Substitutions in a nanobody directed at PhnB

The target was the putative glyoxalase superfamily protein PhnB: MNAIHELYPYLRVRNAARAIEFYAQAFGGVEQFRLTEPGGRIGHAEVKIGPATVMLSDEYPEHDMLGPTGDSRPSVLLHIHCDDVDELFARAVAAGATVVRPLI

The starting nanobody, numbered sequentially along its chain, was: QVQLVESGGGSVQAGGSLRLSCAASGYTFSKYLVGWFRQAPGKEREGVAALLAPIGRPYYADSVKGRFTVSLDNAKNTVYLQMNSLKPEDTALYYCAANGAFLFLIYSPKAYAYWGQGTQVTVSA

Here is the predicted structure of the unmutated complex.
């Protein structure tokens, strides 16, 4: 059997440095490392959020690798299960998350 | 100023082994993507191995998998390519490439900022 050992979400974002800061503030994400081109573009980074690792990079338009825009409708979500949803929601909003659907 | 200096090339019989070294000055390998490339006469430069140095994950082209091993000695700031079971098809000028940042082009020369001068490997039948 060909075992799958790991599966990671890989995000293309419009500003990876700011995204890393956001994940740290919103979700306690810890940057594991980043690979930066001489001009400052982040080509690969890994952030650990709880037990999970999220991979991300800046945009690479020369390879048709663009991040979401304000009118994007992505089909993939990152679902977080945590002990206190109210606290995490408030923390994410304070860090700059946009509310799409309020807590019920 | 970044300088990469390859060494360890030479001539061997098929089935033999060589270890290439790439020493850096003005640069630290441990924080970046490092690659080994080769170019045979009349052919394009092709990636053969790479190392995602921060976590020590190696990558190998199918043509060398199981025969070549890439490694890093942080104390000496030197990357190695151990080449075993060499074949005449491995004959080429071998280059060390550094400061790669884009994982989806790990075998593309365009993904790397710094290059050595190359070291020749010749494998006779």
């Amino acid at each position: 059997m060909n075992a799958i050992h790991e599966l990671y979400p890989y995000l293309r974002v419009r500003n990876a440095a700011r995204a890393i800061e956001f994940y740290a503030q919103a979700f306690g994400g810890v940057e594991q490392f980043r690979l930066t081109e001489p001009g400052g573009r982040i080509g690969h980074a890994e952030v650990k959020i709880g037990p999970a690792t999220v991979m991300l990079s800046d945009e690479y338009p020369e390879h048709d690798m663009l991040g979401p825009t304000g009118d994007s409708r992505p089909s993939v979500l990152l679902h977080i299960h945590c002990d206190d949803v109210d606290e995490l929601f408030a923390r994410a909003v304070a860090a700059g998350a946009t509310v799409v659907r309020p807590l019920i | 100023q970044v300088q990469l200096v390859e060494s360890g090339g030479g001539s061997v019989q098929a089935g033999g082994s060589l270890r290439l070294s790439c020493a850096a000055s003005g640069y630290t390998f441990s924080k970046y993507l490092v690659g080994w490339f080769r170019q045979a006469p009349g052919k394009e430069r092709e990636g053969v191995a790479a190392l995602l140095a921060p976590i020590g994950r190696p990558y190998y082209a199918d043509s060398v998998k199981g025969r070549f091993t890439v490694s890093l000695d942080n104390a000496k700031n030197t990357v190695y390519l151990q080449m075993n079971s060499l074949k005449p098809e491995d004959t080429a000028l071998y280059y060390c490439a550094a400061n790669g940042a884009f994982l989806f082009l790990i075998y593309s020369p365009k993904a790397y900022a710094y290059w050595g001068q190359g070291t020749q490997v010749t494998v006779s039948a």

All structures were modelled, and every effect on binding was predicted from them rather than measured.

The first mutant carried L52S in CDR2, where leucine lay against target F33 and L35. It likely made the nanobody a much looser binder than its parent, the starting design. The mutant could not be placed reliably on the target, perhaps because serine is too small and polar to cover these hydrophobic side chains.

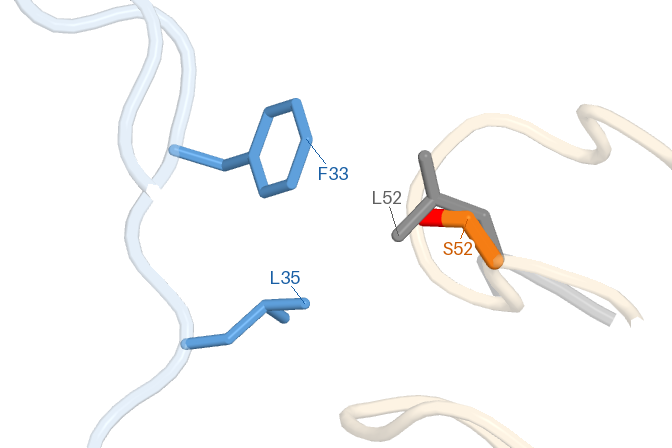
L52S near target F33 and L35, with the old side chain gray, the new one orange and target residues blue. The close-ups each come from a single predicted structure, whose polar contacts are dashed; the description keeps to bonds found in a majority of the models.

A101Q replaced a CDR3 alanine that touched target L35, T36 and E37 and shared a backbone hydrogen bond with target H44. The substitution was predicted to disfavor binding. No dependable complex emerged; where two backbones meet so closely, glutamine may not fit.

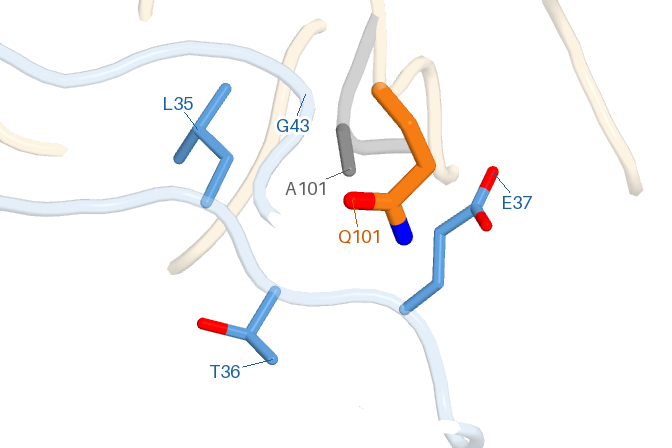
A101Q with target L35, T36, E37 and G43.

L103N + F104W changed CDR3 residues resting on target H44 and on target Y10 and M65, respectively. This was likely a poorer binder than the parent. Its position was uncertain, and either the added polarity at 103 or the larger ring at 104 could have been responsible.

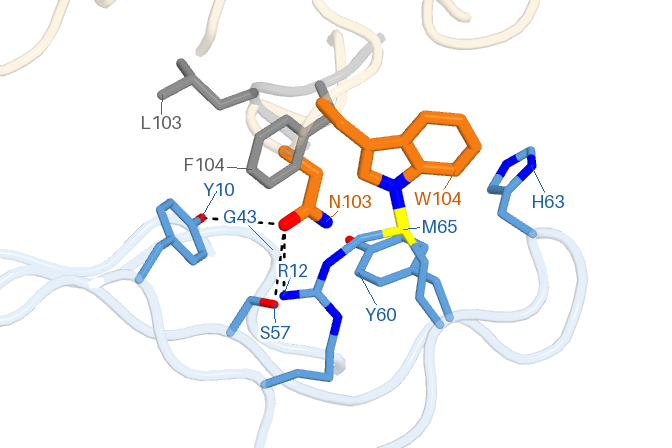
L103N + F104W with target Y10, R12, H63 and M65.

L105D put a charge where a CDR3 leucine met target H63. Predicted binding was neither tighter nor looser, and the parent was kept. Aspartate still touched that histidine, suggesting that this contact did not require a hydrophobic partner.

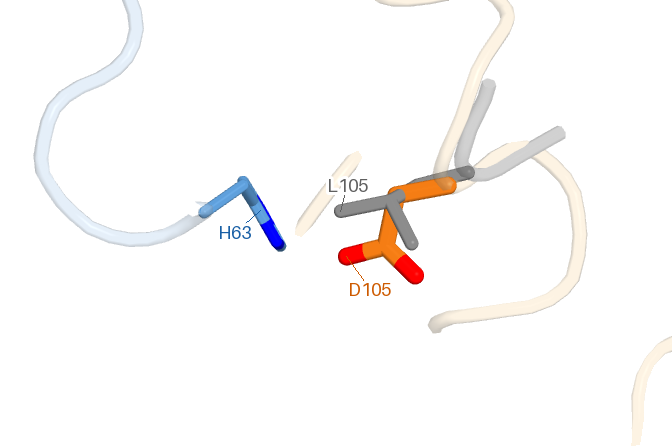
L105D beside target H63.

Y32K + L52I altered a CDR1 tyrosine that grazed target L35 and T36, along with the leucine over target F33 and L35. The pair had a neutral computed influence on binding and was not retained. K32 hydrogen-bonded to the target T36 backbone, while I52 kept only target F33. A leucine-sized hydrophobe may have sufficed at 52, although opposing effects could have cancelled.

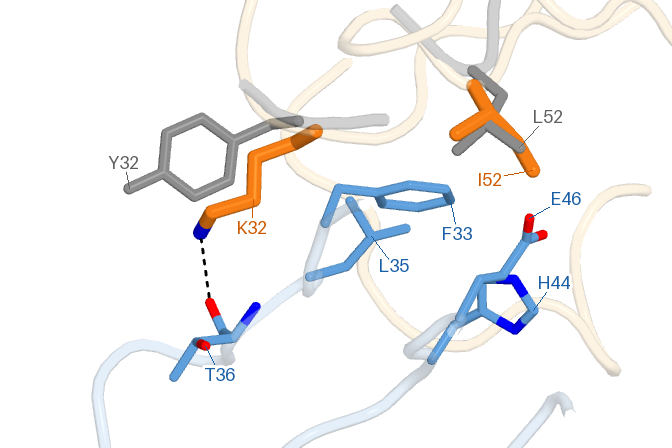
Y32K + L52I with target F33, L35 and T36.

I55E + F104I replaced the CDR2 isoleucine on target F33 and the phenylalanine on target Y10 and M65. The result was likely a far poorer binder than the parent, with no trustworthy placement. Glutamate may have been repelled by nearby target E46, and isoleucine lacked the ring at 104, but these effects could not be separated.

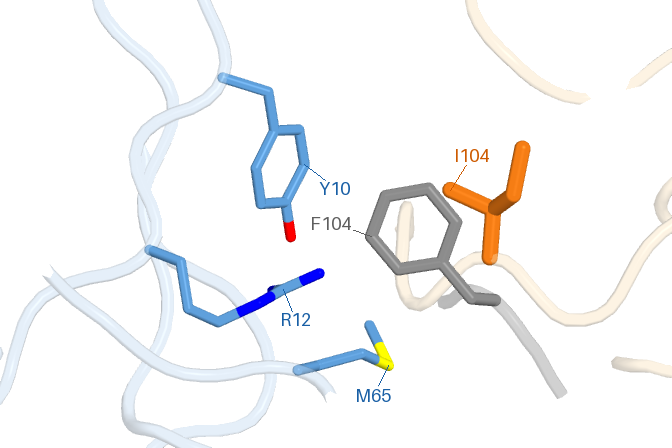
F104I with target Y10, R12 and M65.

L52A + I55M changed two residues that contacted target F33, the first also reaching target L35. They likely made the nanobody a looser binder, and its orientation was unresolved. As with serine, shortening residue 52 plausibly left hydrophobic surface uncovered, though methionine's share was unknown.

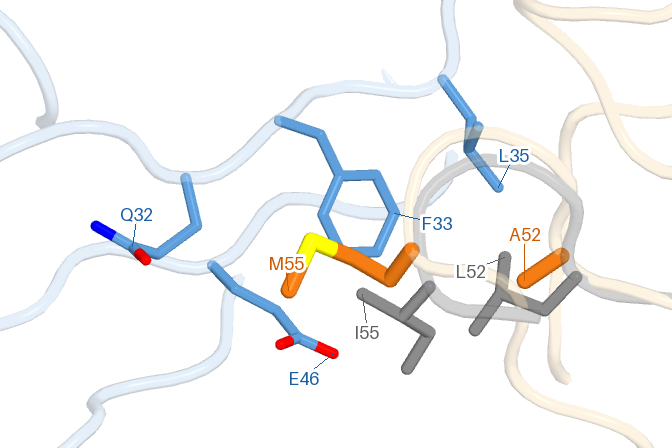
L52A + I55M with target F33, L35 and E46.

R57Q + F102Y involved a CDR2 arginine that brushed target E6 and a CDR3 phenylalanine set among target G43, Y60, H63 and M65. The combination was predicted to disfavor binding. Without a reliable complex, a lost charge attraction could not be distinguished from a poorly accommodated hydroxyl.

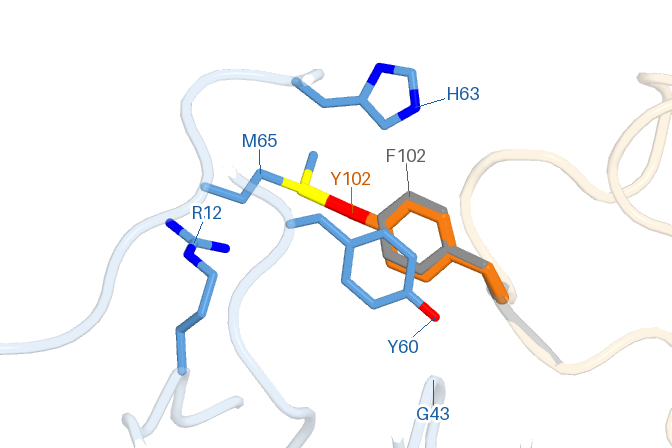
F102Y with target G43, Y60, H63 and M65.

L33Y + G100Q enlarged a CDR1 and a CDR3 residue, each in marginal contact with target L35. This was likely a much poorer binder than the parent. No credible arrangement was found, possibly because the bigger side chains crowded the same spot or distorted the loops.

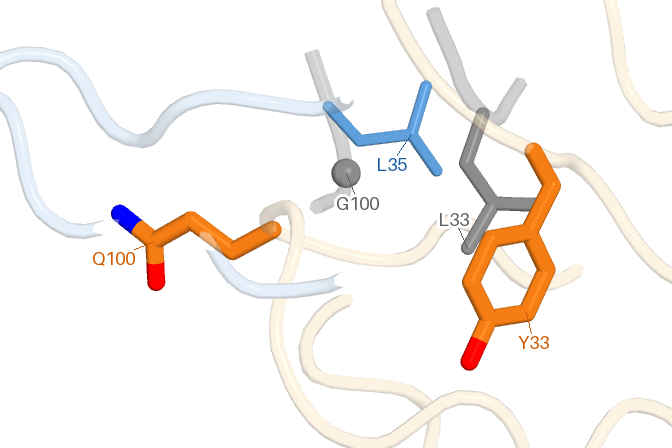
L33Y + G100Q near target L35.

I55M + L105Y changed the residues touching target F33 and H63, respectively. Modelled binding was neither tighter nor looser, so the parent stayed. M55 preserved its contact, while Y105 hydrogen-bonded to target H63 and also reached target M65. These additions brought no evident gain, and the apparent tolerance of methionine pointed to L52A as the earlier liability.

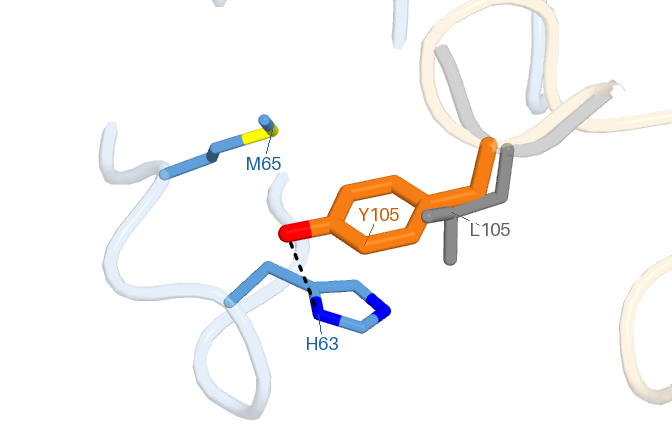
L105Y with target H63 and M65.

I55F + F104L put a ring at the position facing target F33 and removed the one facing target Y10 and M65. The pair was computed to disfavor binding and gave no dependable structure. Either site might have been sensitive to shape, since both remained hydrophobic.

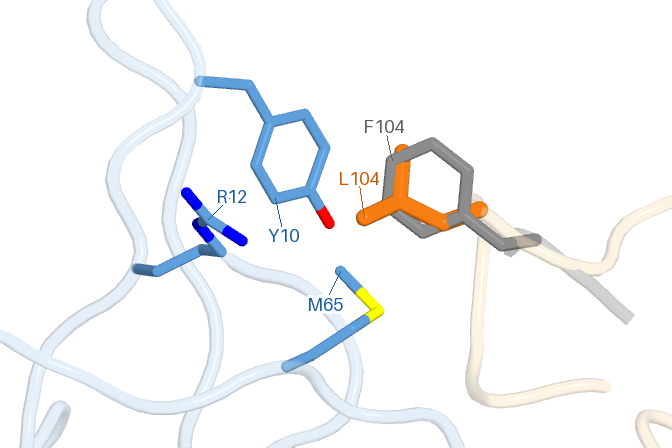
F104L with target Y10, R12 and M65.

I55R + N99W replaced the isoleucine on target F33 and a CDR3 asparagine that skimmed target T36 and P38. This was likely a better binder, and it became the parent. R55 kept target F33 and formed a salt bridge with target E46, while W99 lay against target P38 and hydrogen-bonded to the target T36 backbone. Binder Y32 settled onto target L35 and T36, also bonding to the latter's backbone, although binder L52 lost target L35. Arginine seemed to suit a site offering both a ring and an acid, but either substitution could have driven the gain.

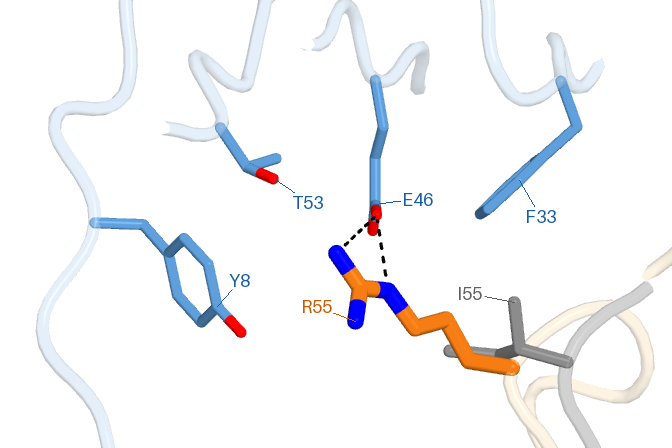
I55R with target Y8, F33, E46 and T53.

R55F exchanged that arginine, which met target F33 and E46, for phenylalanine. It likely made the nanobody a far looser binder than the new parent, and the complex became uncertain. A rigid, uncharged ring could not form the salt bridge and may also have fitted badly.

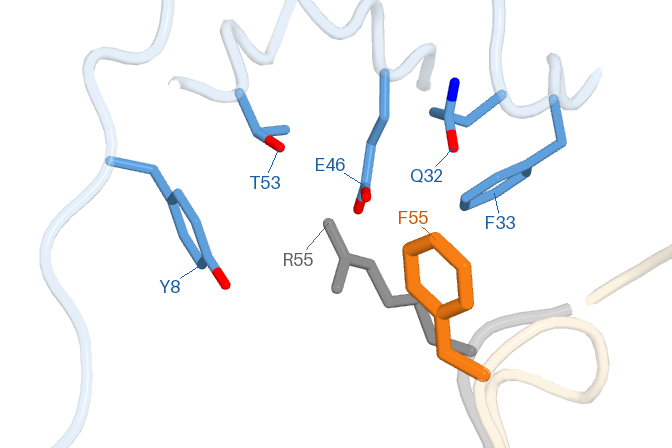
R55F with target F33 and E46.

L52F + F104Y altered the leucine, now touching only target F33, and the phenylalanine on target Y10 and M65. Together they were predicted to disfavor binding. F52 spread across target F33, L35 and H44, whereas Y104 kept target M65 but lost target Y10. That loss, or crowding at 52, may have outweighed the extra contacts.

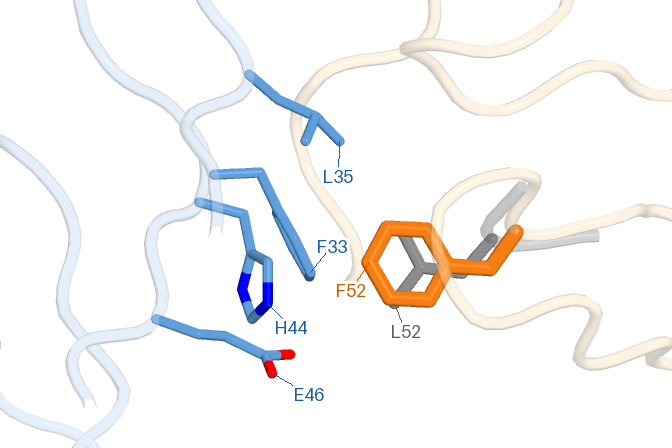
L52F with target F33, L35, H44 and E46.

G100P + F102M changed the glycine at the edge of target L35 and the ring among target G43, Y60, H63 and M65. The mutant was likely a poorer binder than the parent. P100 touched target T36, and M102 retained only target Y60. Binder W99 gained target E37, but binder Y32 lost its contacts with target L35 and T36, hydrogen bond included. Proline's rigid backbone may have shifted the loops, though its effect was not isolated.

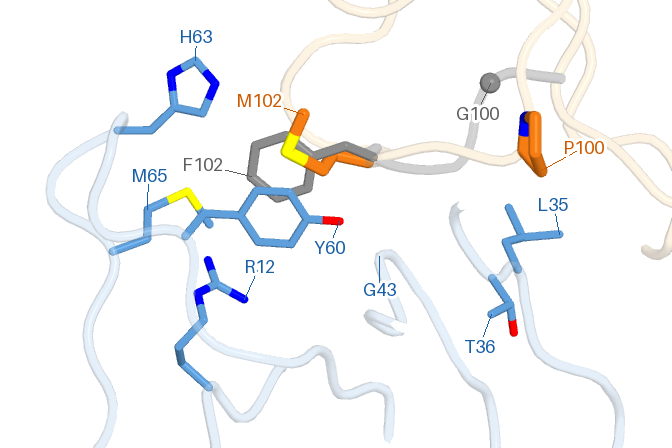
G100P + F102M with target L35, T36, Y60, H63 and M65.

L33I + F102I replaced a leucine by then resting on target L35 and the same ring among target G43, Y60, H63 and M65. The pair likely made the nanobody a tighter binder and was carried forward as the parent. I33 stayed on target L35, while I102 touched just target E37 and Y60. The ring appeared dispensable, but the contacts did not explain the gain.

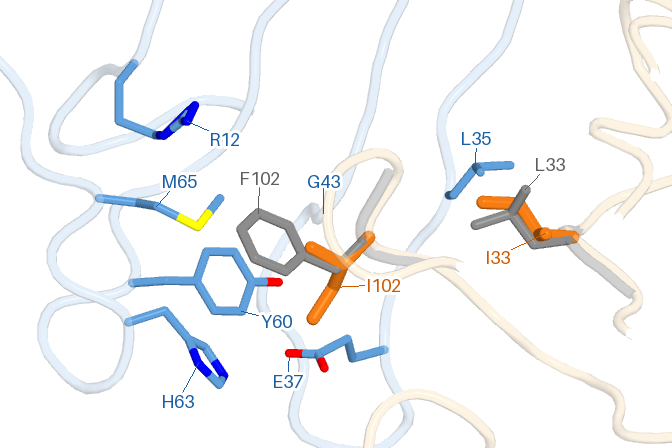
L33I + F102I with target L35, E37, Y60, H63 and M65.

I102N made the residue touching target E37 and Y60 polar. It was predicted to favor binding and was retained. N102 kept only target Y60, while binder L105 gained target Y60 and M65. Binder R55 lay less closely against target E46 but preserved the salt bridge. A compact residue at 102 may have let its neighbor settle onto the target.

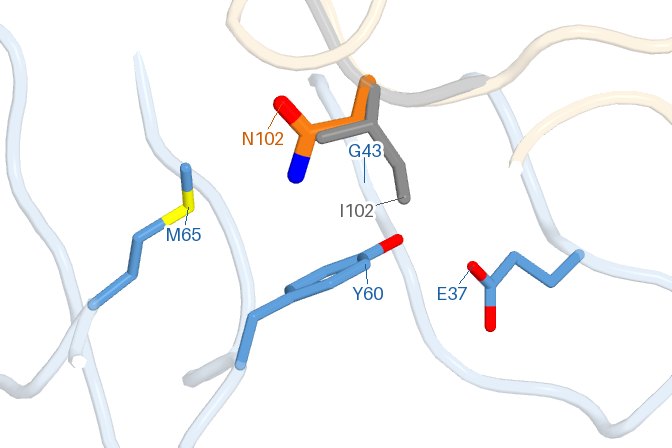
I102N with target E37, G43, Y60 and M65.

This mutant was the best overall, with a confidently modelled interface and far better predicted binding than the start. It carried L33I + I55R + N99W + F102N: QVQLVESGGGSVQAGGSLRLSCAASGYTFSKYIVGWFRQAPGKEREGVAALLAPRGRPYYADSVKGRFTVSLDNAKNTVYLQMNSLKPEDTALYYCAAWGANLFLIYSPKAYAYWGQGTQVTVSA

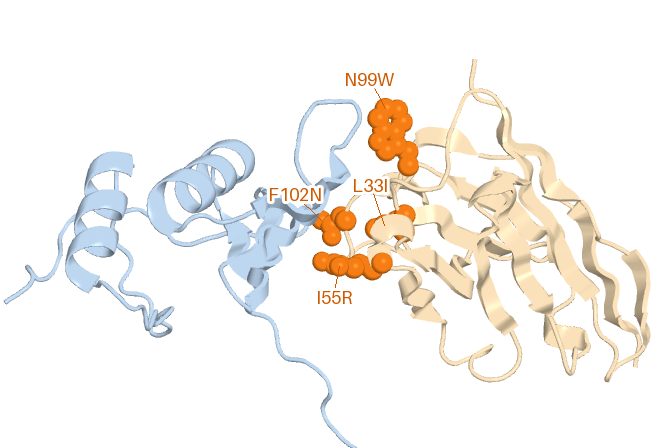
The final complex, with the target pale blue, the nanobody pale orange and side chains that differ from the start as orange spheres.

For this target, the predictions favored hydrophobic cover of target F33 and L35, supplied by binder Y32, I33, L52 and P54, with a leucine-sized side chain at 52. They favored arginine at binder position 55, touching target F33 and pairing with target E46. Binder Y32 and W99 offered hydrogen bonds to the target T36 backbone, with the tryptophan also covering target P38, and a small A101 sat where the backbone bonded to target H44. Further along CDR3, the preferred arrangement was a compact, polar N102 on target Y60, L103 on target H44 and F104 on target Y10. Binder L105 spanned target Y60, H63 and M65, though that position had tolerated other chemistry in the starting design.

The clearest things to avoid, according to the predictions, were serine at binder position 52, phenylalanine at 55 and glutamine at 101. Glutamate at 55, tyrosine at 33 or 102, and any replacement of G100, L103 or F104 were also suspect, but appeared only in double mutants. Extra contacts alone were no guide to better predicted binding.